User: The target is competence protein ComFB from an Acidobacteriota bacterium.

Target sequence: MSDASTDRVPDGNAQTSPAAQGEMRRVLGHSLDRIRNAVEVLACRMLEQKLEKCPEIDKSRESIEDMYCLALNRVPSLYYHSTTSFAMRLEEQGPPSDILEALDKAIDYAILKVGQNPPSRYRD

Starting binder: NNYYIFFFFFIYRVAAAIKAAAEKDGDDDDDEEYKDFLKDVDKLSEKSKDDVSEEEAKEFLSKIRKLLKTNPSFRKRFRKAAAAFL

Co-folded model of the target and the binder:
Amino acid sequence: MSDASTDRVPDGNAQTSPAAQGEMRRVLGHSLDRIRNAVEVLACRMLEQKLEKCPEIDKSRESIEDMYCLALNRVPSLYYHSTTSFAMRLEEQGPPSDILEALDKAIDYAILKVGQNPPSRYRD
Amino acid sequence: NNYYIFFFFFIYRVAAAIKAAAEKDGDDDDDEEYKDFLKDVDKLSEKSKDDVSEEEAKEFLSKIRKLLKTNPSFRKRFRKAAAAFL
């Protein structure tokens, strides 16, 4: 069985090392790196879906990053630490409607605000 | 309300992965509700994004919630499939 190559790791050593970043997410020696905010994944999907319907909005990486960050800063987090947690929540409570509604509004707001002041405008 | 359709498509990716794994690995689960779920995955794969109604999305999610409650094998499949998307 041949090894999968991981030579795609970025070469930017002037920044923090991966090991240093991993150590920053520890509590009493326990790594918290597996904890995810589900809103981050949901926001990716929802932002993409909405932008596909907005042909006049700038879709540069910088604009998308600004929209994403602006939206995430306006929505409560939905942390999970296992797919068991996610499955139990879905079974017991159904879709996280309050969070989904807040995310929908936050992304509409972010597209509007960034569309009025695109980042490429500021770089000049 | 549009968020039901959005969440449906997010969960549908997990559901499709469950079906793909069942086809690859073989699946002898005779639960009628599980078999009905697999048929719905196929039916929904044939629809365009705009043709799925909110009622269809709610019904599909309801079936998943029921299977999560009643079928231990489905719970394991769901958790395994969800790990790729969450």
């Amino acid at each position: 069985m041949s090894d999968a190559s991981t030579d795609r790791v970025p070469d930017g050593n002037a920044q923090t090392s991966p090991a240093a970043q991993g150590e920053m997410r520890r509590v009493l020696g326990h790594s918290l790196d597996r904890i995810r905010n589900a809103v981050e994944v949901l926001a990716c999907r929802m932002l993409e879906q909405k932008l596909e319907k907005c042909p006049e909005i700038d879709k540069s990486r910088e604009s998308i990053e600004d929209m994403y960050c602006l939206a995430l800063n306006r929505v409560p987090s939905l942390y999970y630490h296992s797919t068991t947690s996610f499955a139990m929540r879905l079974e017991e409570q159904g879709p996280p409607s309050d969070i989904l509604e807040a995310l929908d509004k936050a992304i509409d707001y972010a597209i509007l605000k960034v569309g009025q002041n695109p980042p490429s405008r500021y770089r000049d | 309300n549009n968020y039901y359709i959005f969440f449906f498509f997010f969960i549908y990716r997990v559901a499709a992965a469950i079906k793909a794994a069942a086809e690859k690995d073989g699946d002898d689960d005779d639960d009628e509700e599980y078999k009905d779920f697999l048929k719905d995955v196929d039916k929904l794969s044939e629809k365009s994004k705009d043709d799925v109604s909110e009622e269809e999305a709610k019904e599909f999610l309801s079936k998943i919630r029921k299977l999560l409650k009643t079928n231990p094998s489905f719970r394991k499949r769901f958790r395994k499939a969800a790990a790729a998307f969450l």

All structures and changes in binding here are predictions, not measurements. What does the binder mutation A82->L do?

Advisor: It is expected to enhance affinity. In helix 4, alanine touches only target T83, while leucine also reaches F86. The added hydrophobic contact probably outweighs some packing lost elsewhere. L82 joins the parent sequence.

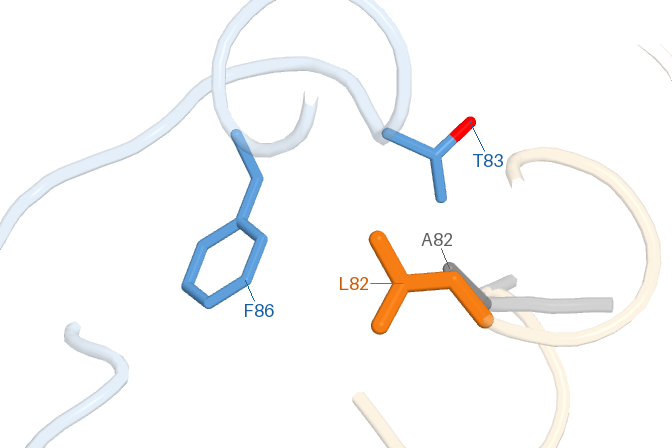
A82->L beside target T83 and F86, with the old side chain gray, the new one orange and target residues blue. Only one of the repeated predictions is pictured each time, with dashes for its possible hydrogen bonds; some don't hold up in repeat predictions, and the text doesn't count them.

User: What about F6->Y/S73->K/A83->S?

Advisor: This design ranks lower, so the parent sequence stays. In helix 1, F6 lies against target L42, R45, M46 and L100; tyrosine keeps only M46 and shifts toward Q49 and K50. Its hydroxyl may suit that largely hydrophobic patch poorly, though the other mutations, which make little or no target contact, could contribute.

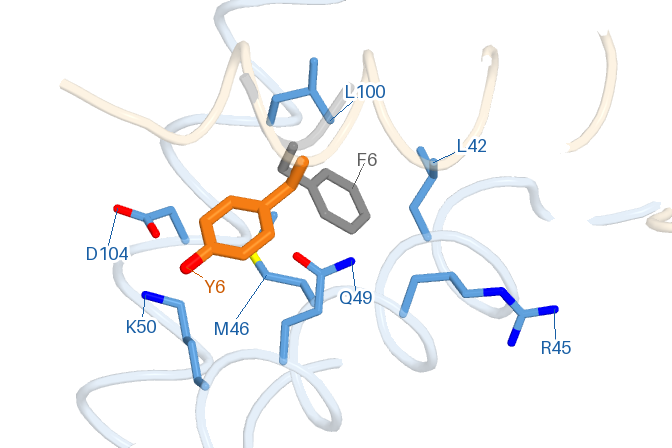
F6->Y among target L42, R45, M46, Q49, K50 and L100.

User: And R13->D?

Advisor: Computed binding goes up. Arginine in helix 1 puts a positive charge near target R45, and aspartate replaces that likely repulsion with a salt bridge. D13 is carried forward.

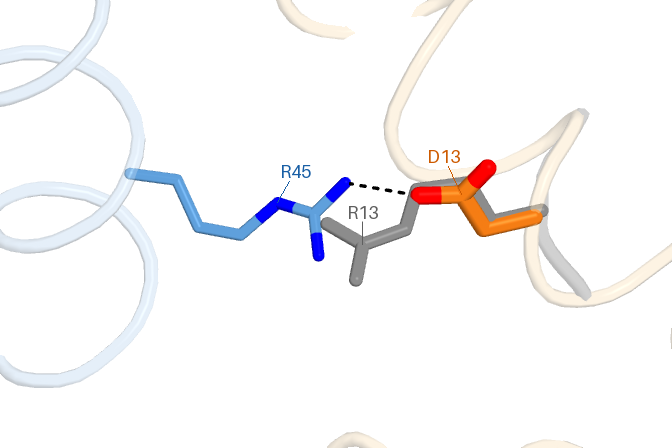
R13->D beside target R45.

User: How does R79->V fare?

Advisor: It gives a better predicted binder and is kept. Both residues contact target T83 and T84 from helix 4, but a hydrogen bond to T84 gives way to one from the binder backbone to T83. A compact side chain may sit more easily against these threonines.

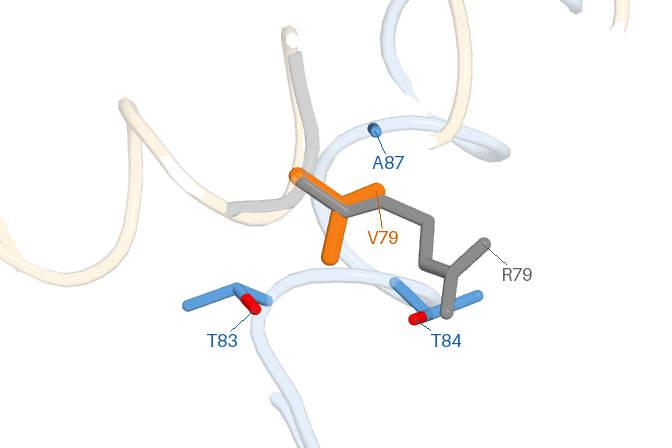
R79->V near target T83, T84 and A87.

User: What happens with K69->R?

Advisor: Computed binding is about the same, and K69 stays. Either side chain reaches target E91 from helix 3. Arginine adds a salt bridge to it, without an evident benefit.

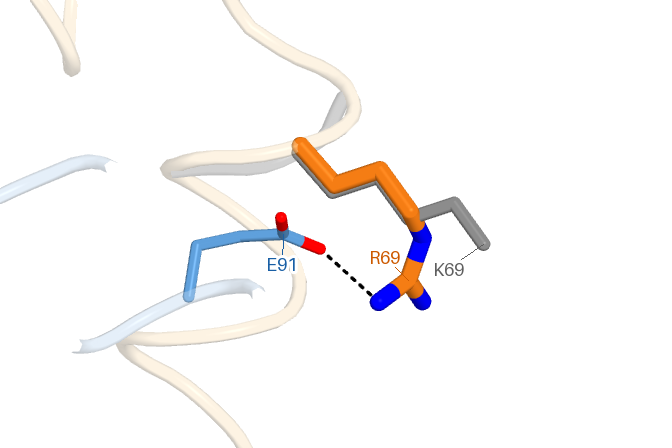
K69->R beside target E91.

User: And F78->I?

Advisor: It is predicted to impair binding severely and is dropped. F78, in helix 4, rests against target A87 and L90. The mutant cannot be placed reliably on the target, so its contacts are unknown, but isoleucine may fail to fill the ring's space.

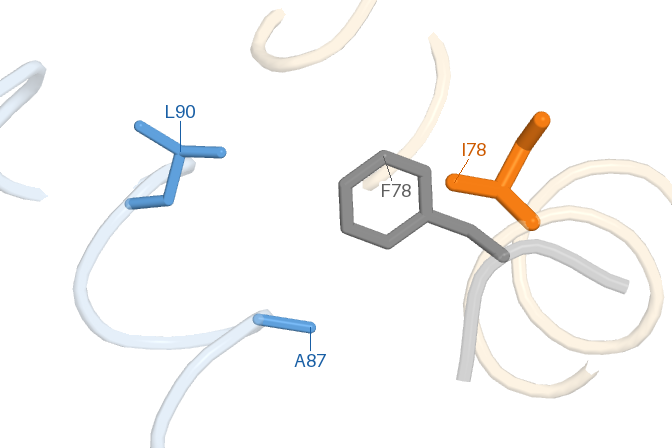
F78->I overlaid on the parent's pose, near target A87 and L90.

User: What does F7->H do?

Advisor: The design ranks far lower, so F7 stays. From helix 1, phenylalanine covers target L90, P95, P96 and L100, whereas histidine retains only P95 and L100. A smaller, more polar ring seems ill suited to this hydrophobic surface.

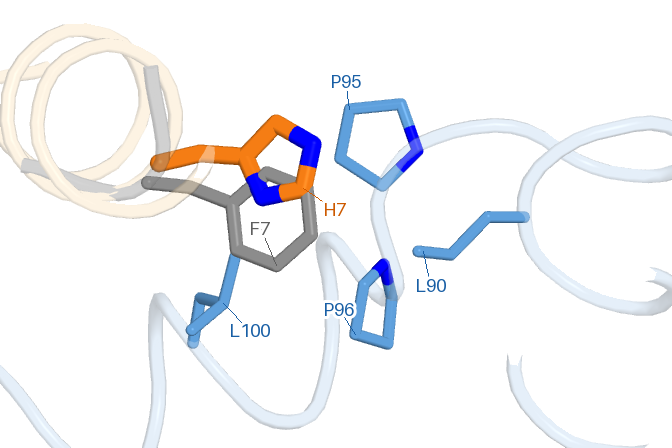
F7->H among target L90, P95, P96 and L100.

User: How about F6->W/F9->M/L82->I?

Advisor: Computed binding falls sharply, and none is kept. W6 retains most of phenylalanine's contacts and hydrogen-bonds to target Q49, position 9 remains peripheral, and I82 still meets target T83 and F86. Binder L86 loses target V41, but these modest shifts neither explain the drop nor single out a mutation.

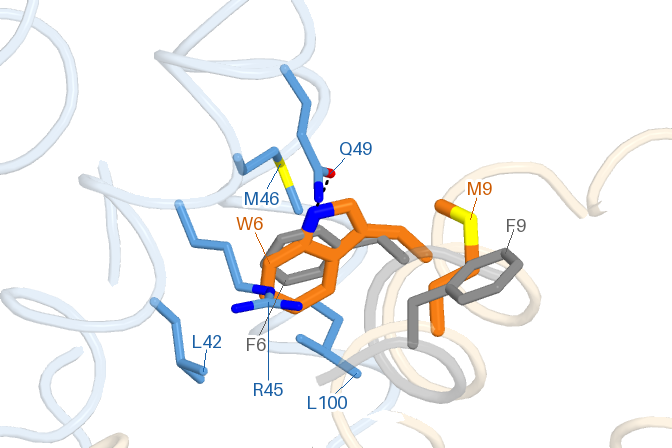
F6->W/F9->M near target L42, R45, M46, Q49 and L100.

User: What about R65->Q?

Advisor: It ranks about level with the parent sequence, which keeps R65. Like arginine, glutamine reaches from helix 3 to hydrogen-bond with the backbone of target L90 and E91. Losing arginine's packing against E91 and G94 appears to cost little, though binder L68 also gains contact with target L90.

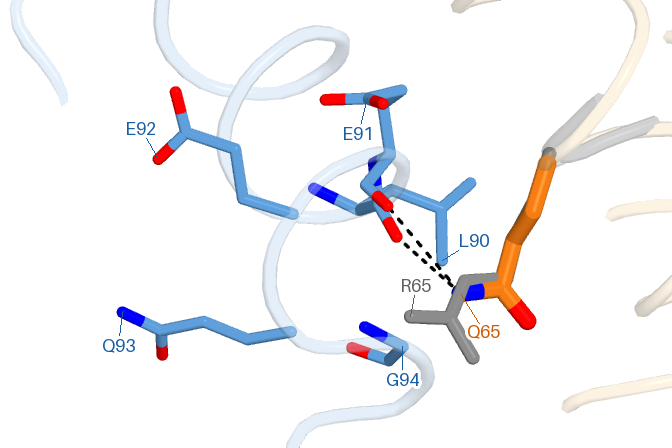
R65->Q beside target L90 through G94.

User: And R65->T?

Advisor: This is a poorer predicted binder and is set aside. Threonine touches target L90 and E91 but makes neither backbone hydrogen bond, probably because it lacks the reach of arginine or glutamine.

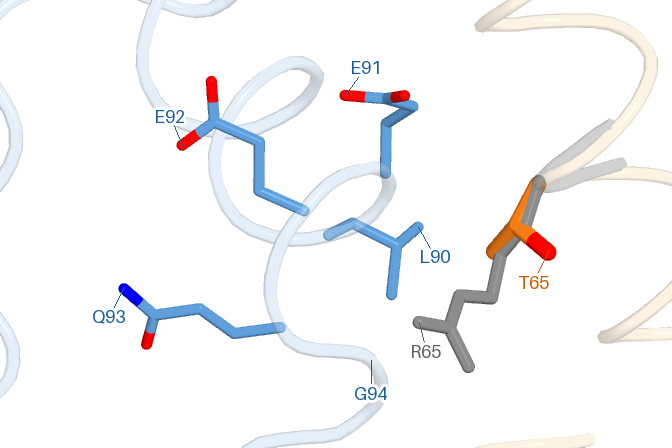
R65->T beside target L90 through G94.

User: What comes of F10->Y/L82->F/A83->S?

Advisor: Together they are expected to reduce affinity, so the parent sequence stands. Y10 still meets target L42 and R45, F82 still meets target T83 and F86, and S83 leans more on T83. Binder L86 gains target T83 but loses A38, V41 and its hydrogen bond to Y80. That disturbance may matter, although its source is unclear.

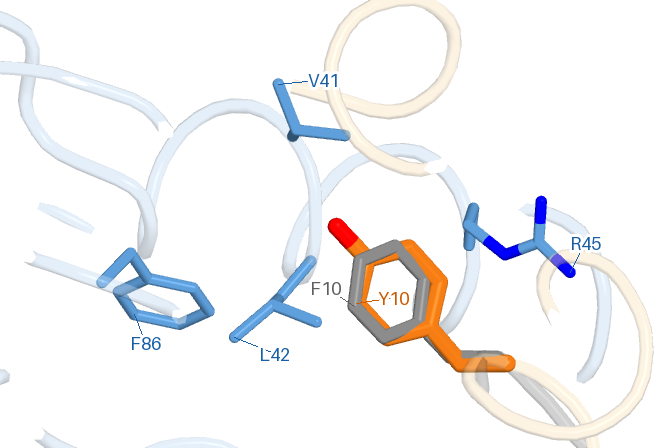
F10->Y near target V41, L42, R45 and F86.

User: How does R65->I fare?

Advisor: It ranks far lower and is discarded. No dependable bound arrangement emerges, so there are no new contacts to compare. Isoleucine's side chain cannot donate hydrogen bonds, which fits the idea that this position needs a long polar donor.

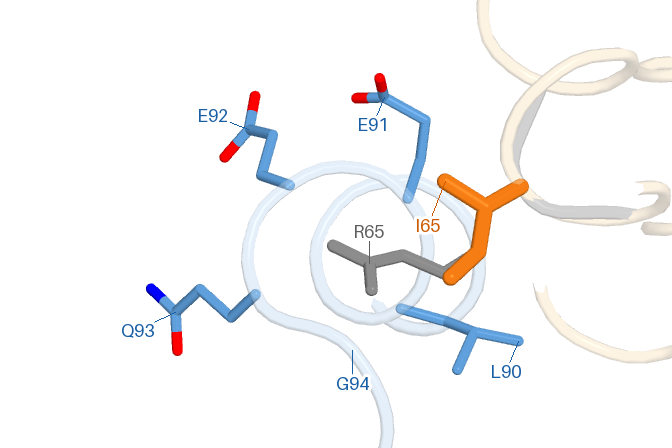
R65->I overlaid on the parent's pose, beside target L90 through G94.

User: What about Y3->W?

Advisor: Predicted affinity hardly moves, and Y3 stays. Both rings, early in helix 1, lie against target S97, L100 and E101. Tryptophan loses D104, and its extra bulk finds no new partner.

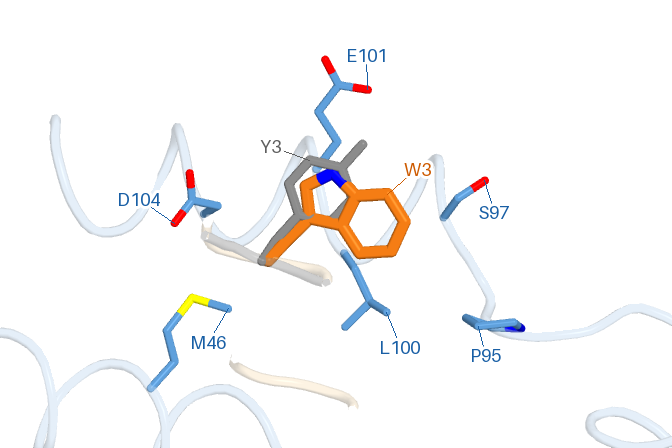
Y3->W near target S97, L100, E101 and D104.

User: And Y4->E?

Advisor: The design ranks about the same and is not adopted. Tyrosine in helix 1 rests on target P95, while glutamate only grazes S97, suggesting that this ring contact contributes little.

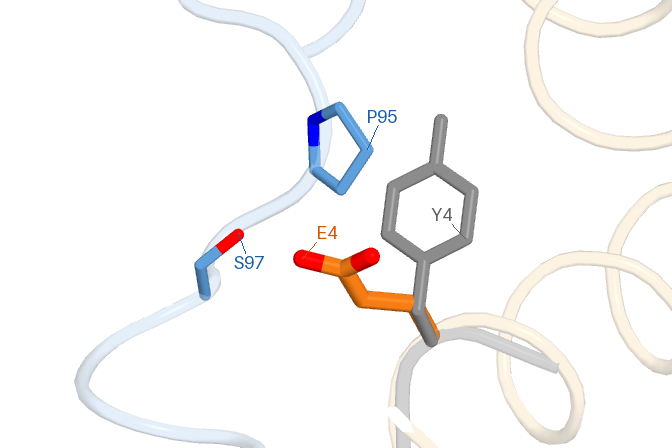
Y4->E near target P95 and S97.

User: What does L86->A do?

Advisor: It is expected to reduce affinity greatly, so L86 remains. The binder's terminal leucine nestles among target A38, V41, Y80 and F86, while its backbone hydrogen-bonds to R36 and Y80. Alanine merely brushes Y80 and T83 and loses both bonds, so leucine's packing probably holds the backbone in place too.

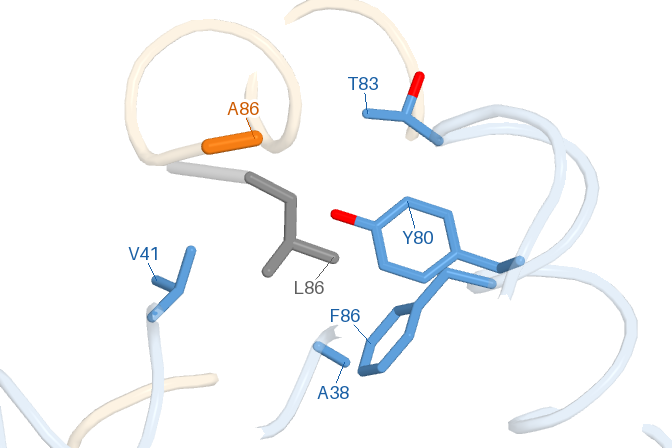
L86->A among target A38, V41, Y80, T83 and F86.

User: How about L68->M?

Advisor: Computed binding is essentially unchanged, and L68 stays. In helix 3, methionine keeps leucine's contact with target E91 and adds L90. Meanwhile binder L86 loses target A38 and its bond to Y80, so gains and losses may cancel.

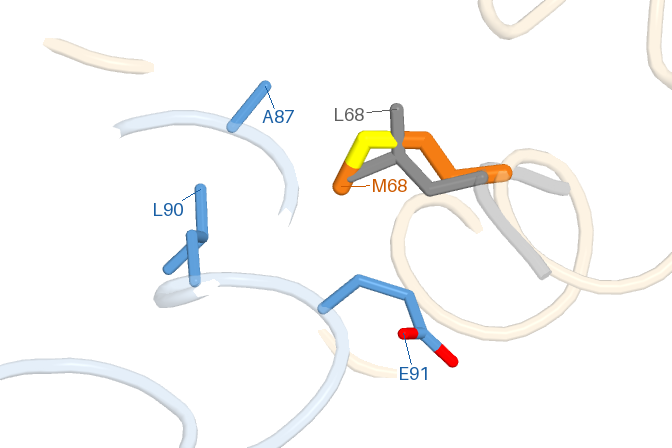
L68->M near target A87, L90 and E91.

User: What happens with N1->Y/Y3->P/A83->E?

Advisor: This combination is predicted to improve binding and becomes the parent sequence. Where N1 has no stable contact, Y1 lies against target M46 and K50 and hydrogen-bonds to Q49. P3 gives up target S97 but keeps L100, E101 and D104, and proline is often tolerated at a helix's start. E83 makes fuller contact with target T83 than alanine does. Any of the three could contribute.

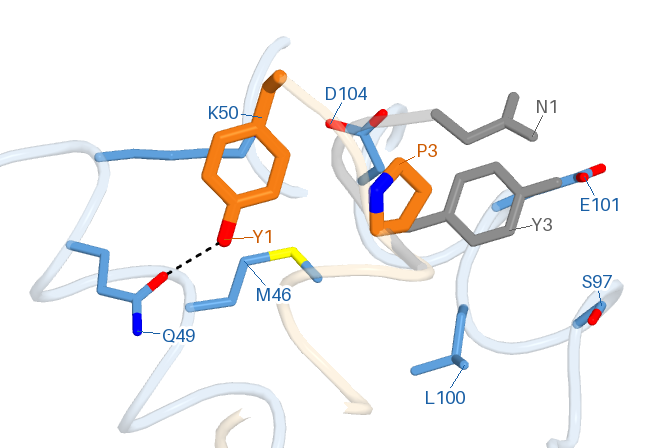
N1->Y/Y3->P near target M46, Q49, K50, L100, E101 and D104.

User: And F9->E/F85->Y/L86->W?

Advisor: The result is a much poorer predicted binder and is dropped. E9 gains a hydrogen bond to target Q49, and position 85 stays marginal. W86 loses target V41 and the bond to Y80, while picking up R34, S82 and T83. Tryptophan may be too large for leucine's site, but its effect is not isolated.

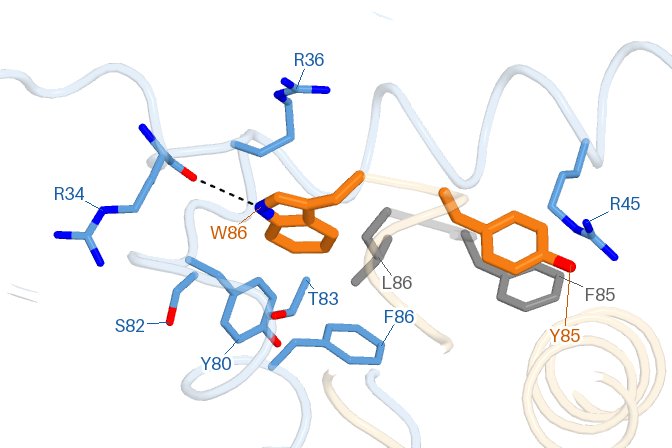
F85->Y/L86->W near target R34, R36, R45, Y80, S82, T83 and F86.

User: What about V79->F?

Advisor: Computed binding goes down, so V79 stays. Phenylalanine preserves the backbone hydrogen bond to target T83, but its packing moves from T83 and T84 to T84, A87 and M88. As with arginine, a large side chain seems to fit less well than valine.

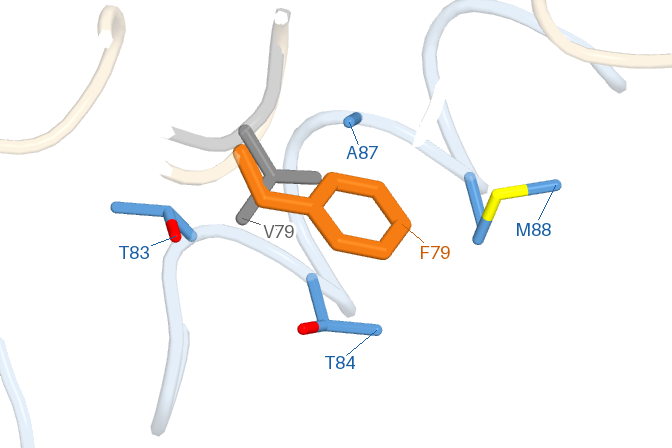
V79->F near target T83, T84, A87 and M88.

User: Which design is best overall, and what does this target want?

Advisor: The best carries N1->Y/Y3->P/R13->D/R79->V/A82->L/A83->E. It ranks far higher than the start, and its interface is predicted with confidence.

Final binder: YNPYIFFFFFIYDVAAAIKAAAEKDGDDDDDEEYKDFLKDVDKLSEKSKDDVSEEEAKEFLSKIRKLLKTNPSFRKRFVKALEAFL

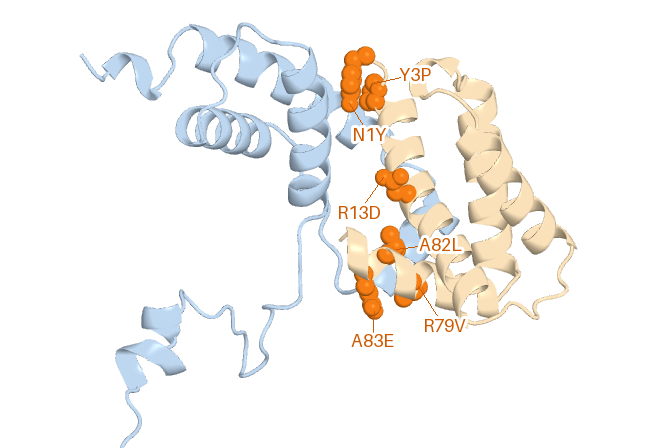
The final complex, with the target pale blue, the binder pale orange and side chains that differ from the start as orange spheres.

The predictions favor well-fitted hydrophobic side chains: binder F7 against target L90, P95, P96 and L100, binder F78 against target A87 and L90, and binder L86 against target V41, Y80 and F86. Near target T83, they prefer leucine over alanine at binder position 82 and a compact valine at 79. Binder F6 and F10 cover target L42 and R45, though the case for keeping them, as for adding Y1, P3 and E83, rests on combined mutations.

For polar contacts, they favor an acidic residue at binder position 13, facing target R45, and a long hydrogen-bond donor, arginine or glutamine, at 65 to reach the target backbone. Binder positions 3, 4, 68 and 69 appear more tolerant. The predictions argue against a positive charge at 13, histidine at 7, threonine or isoleucine at 65, bulk at 79, and shrinking the anchors at 78 and 86.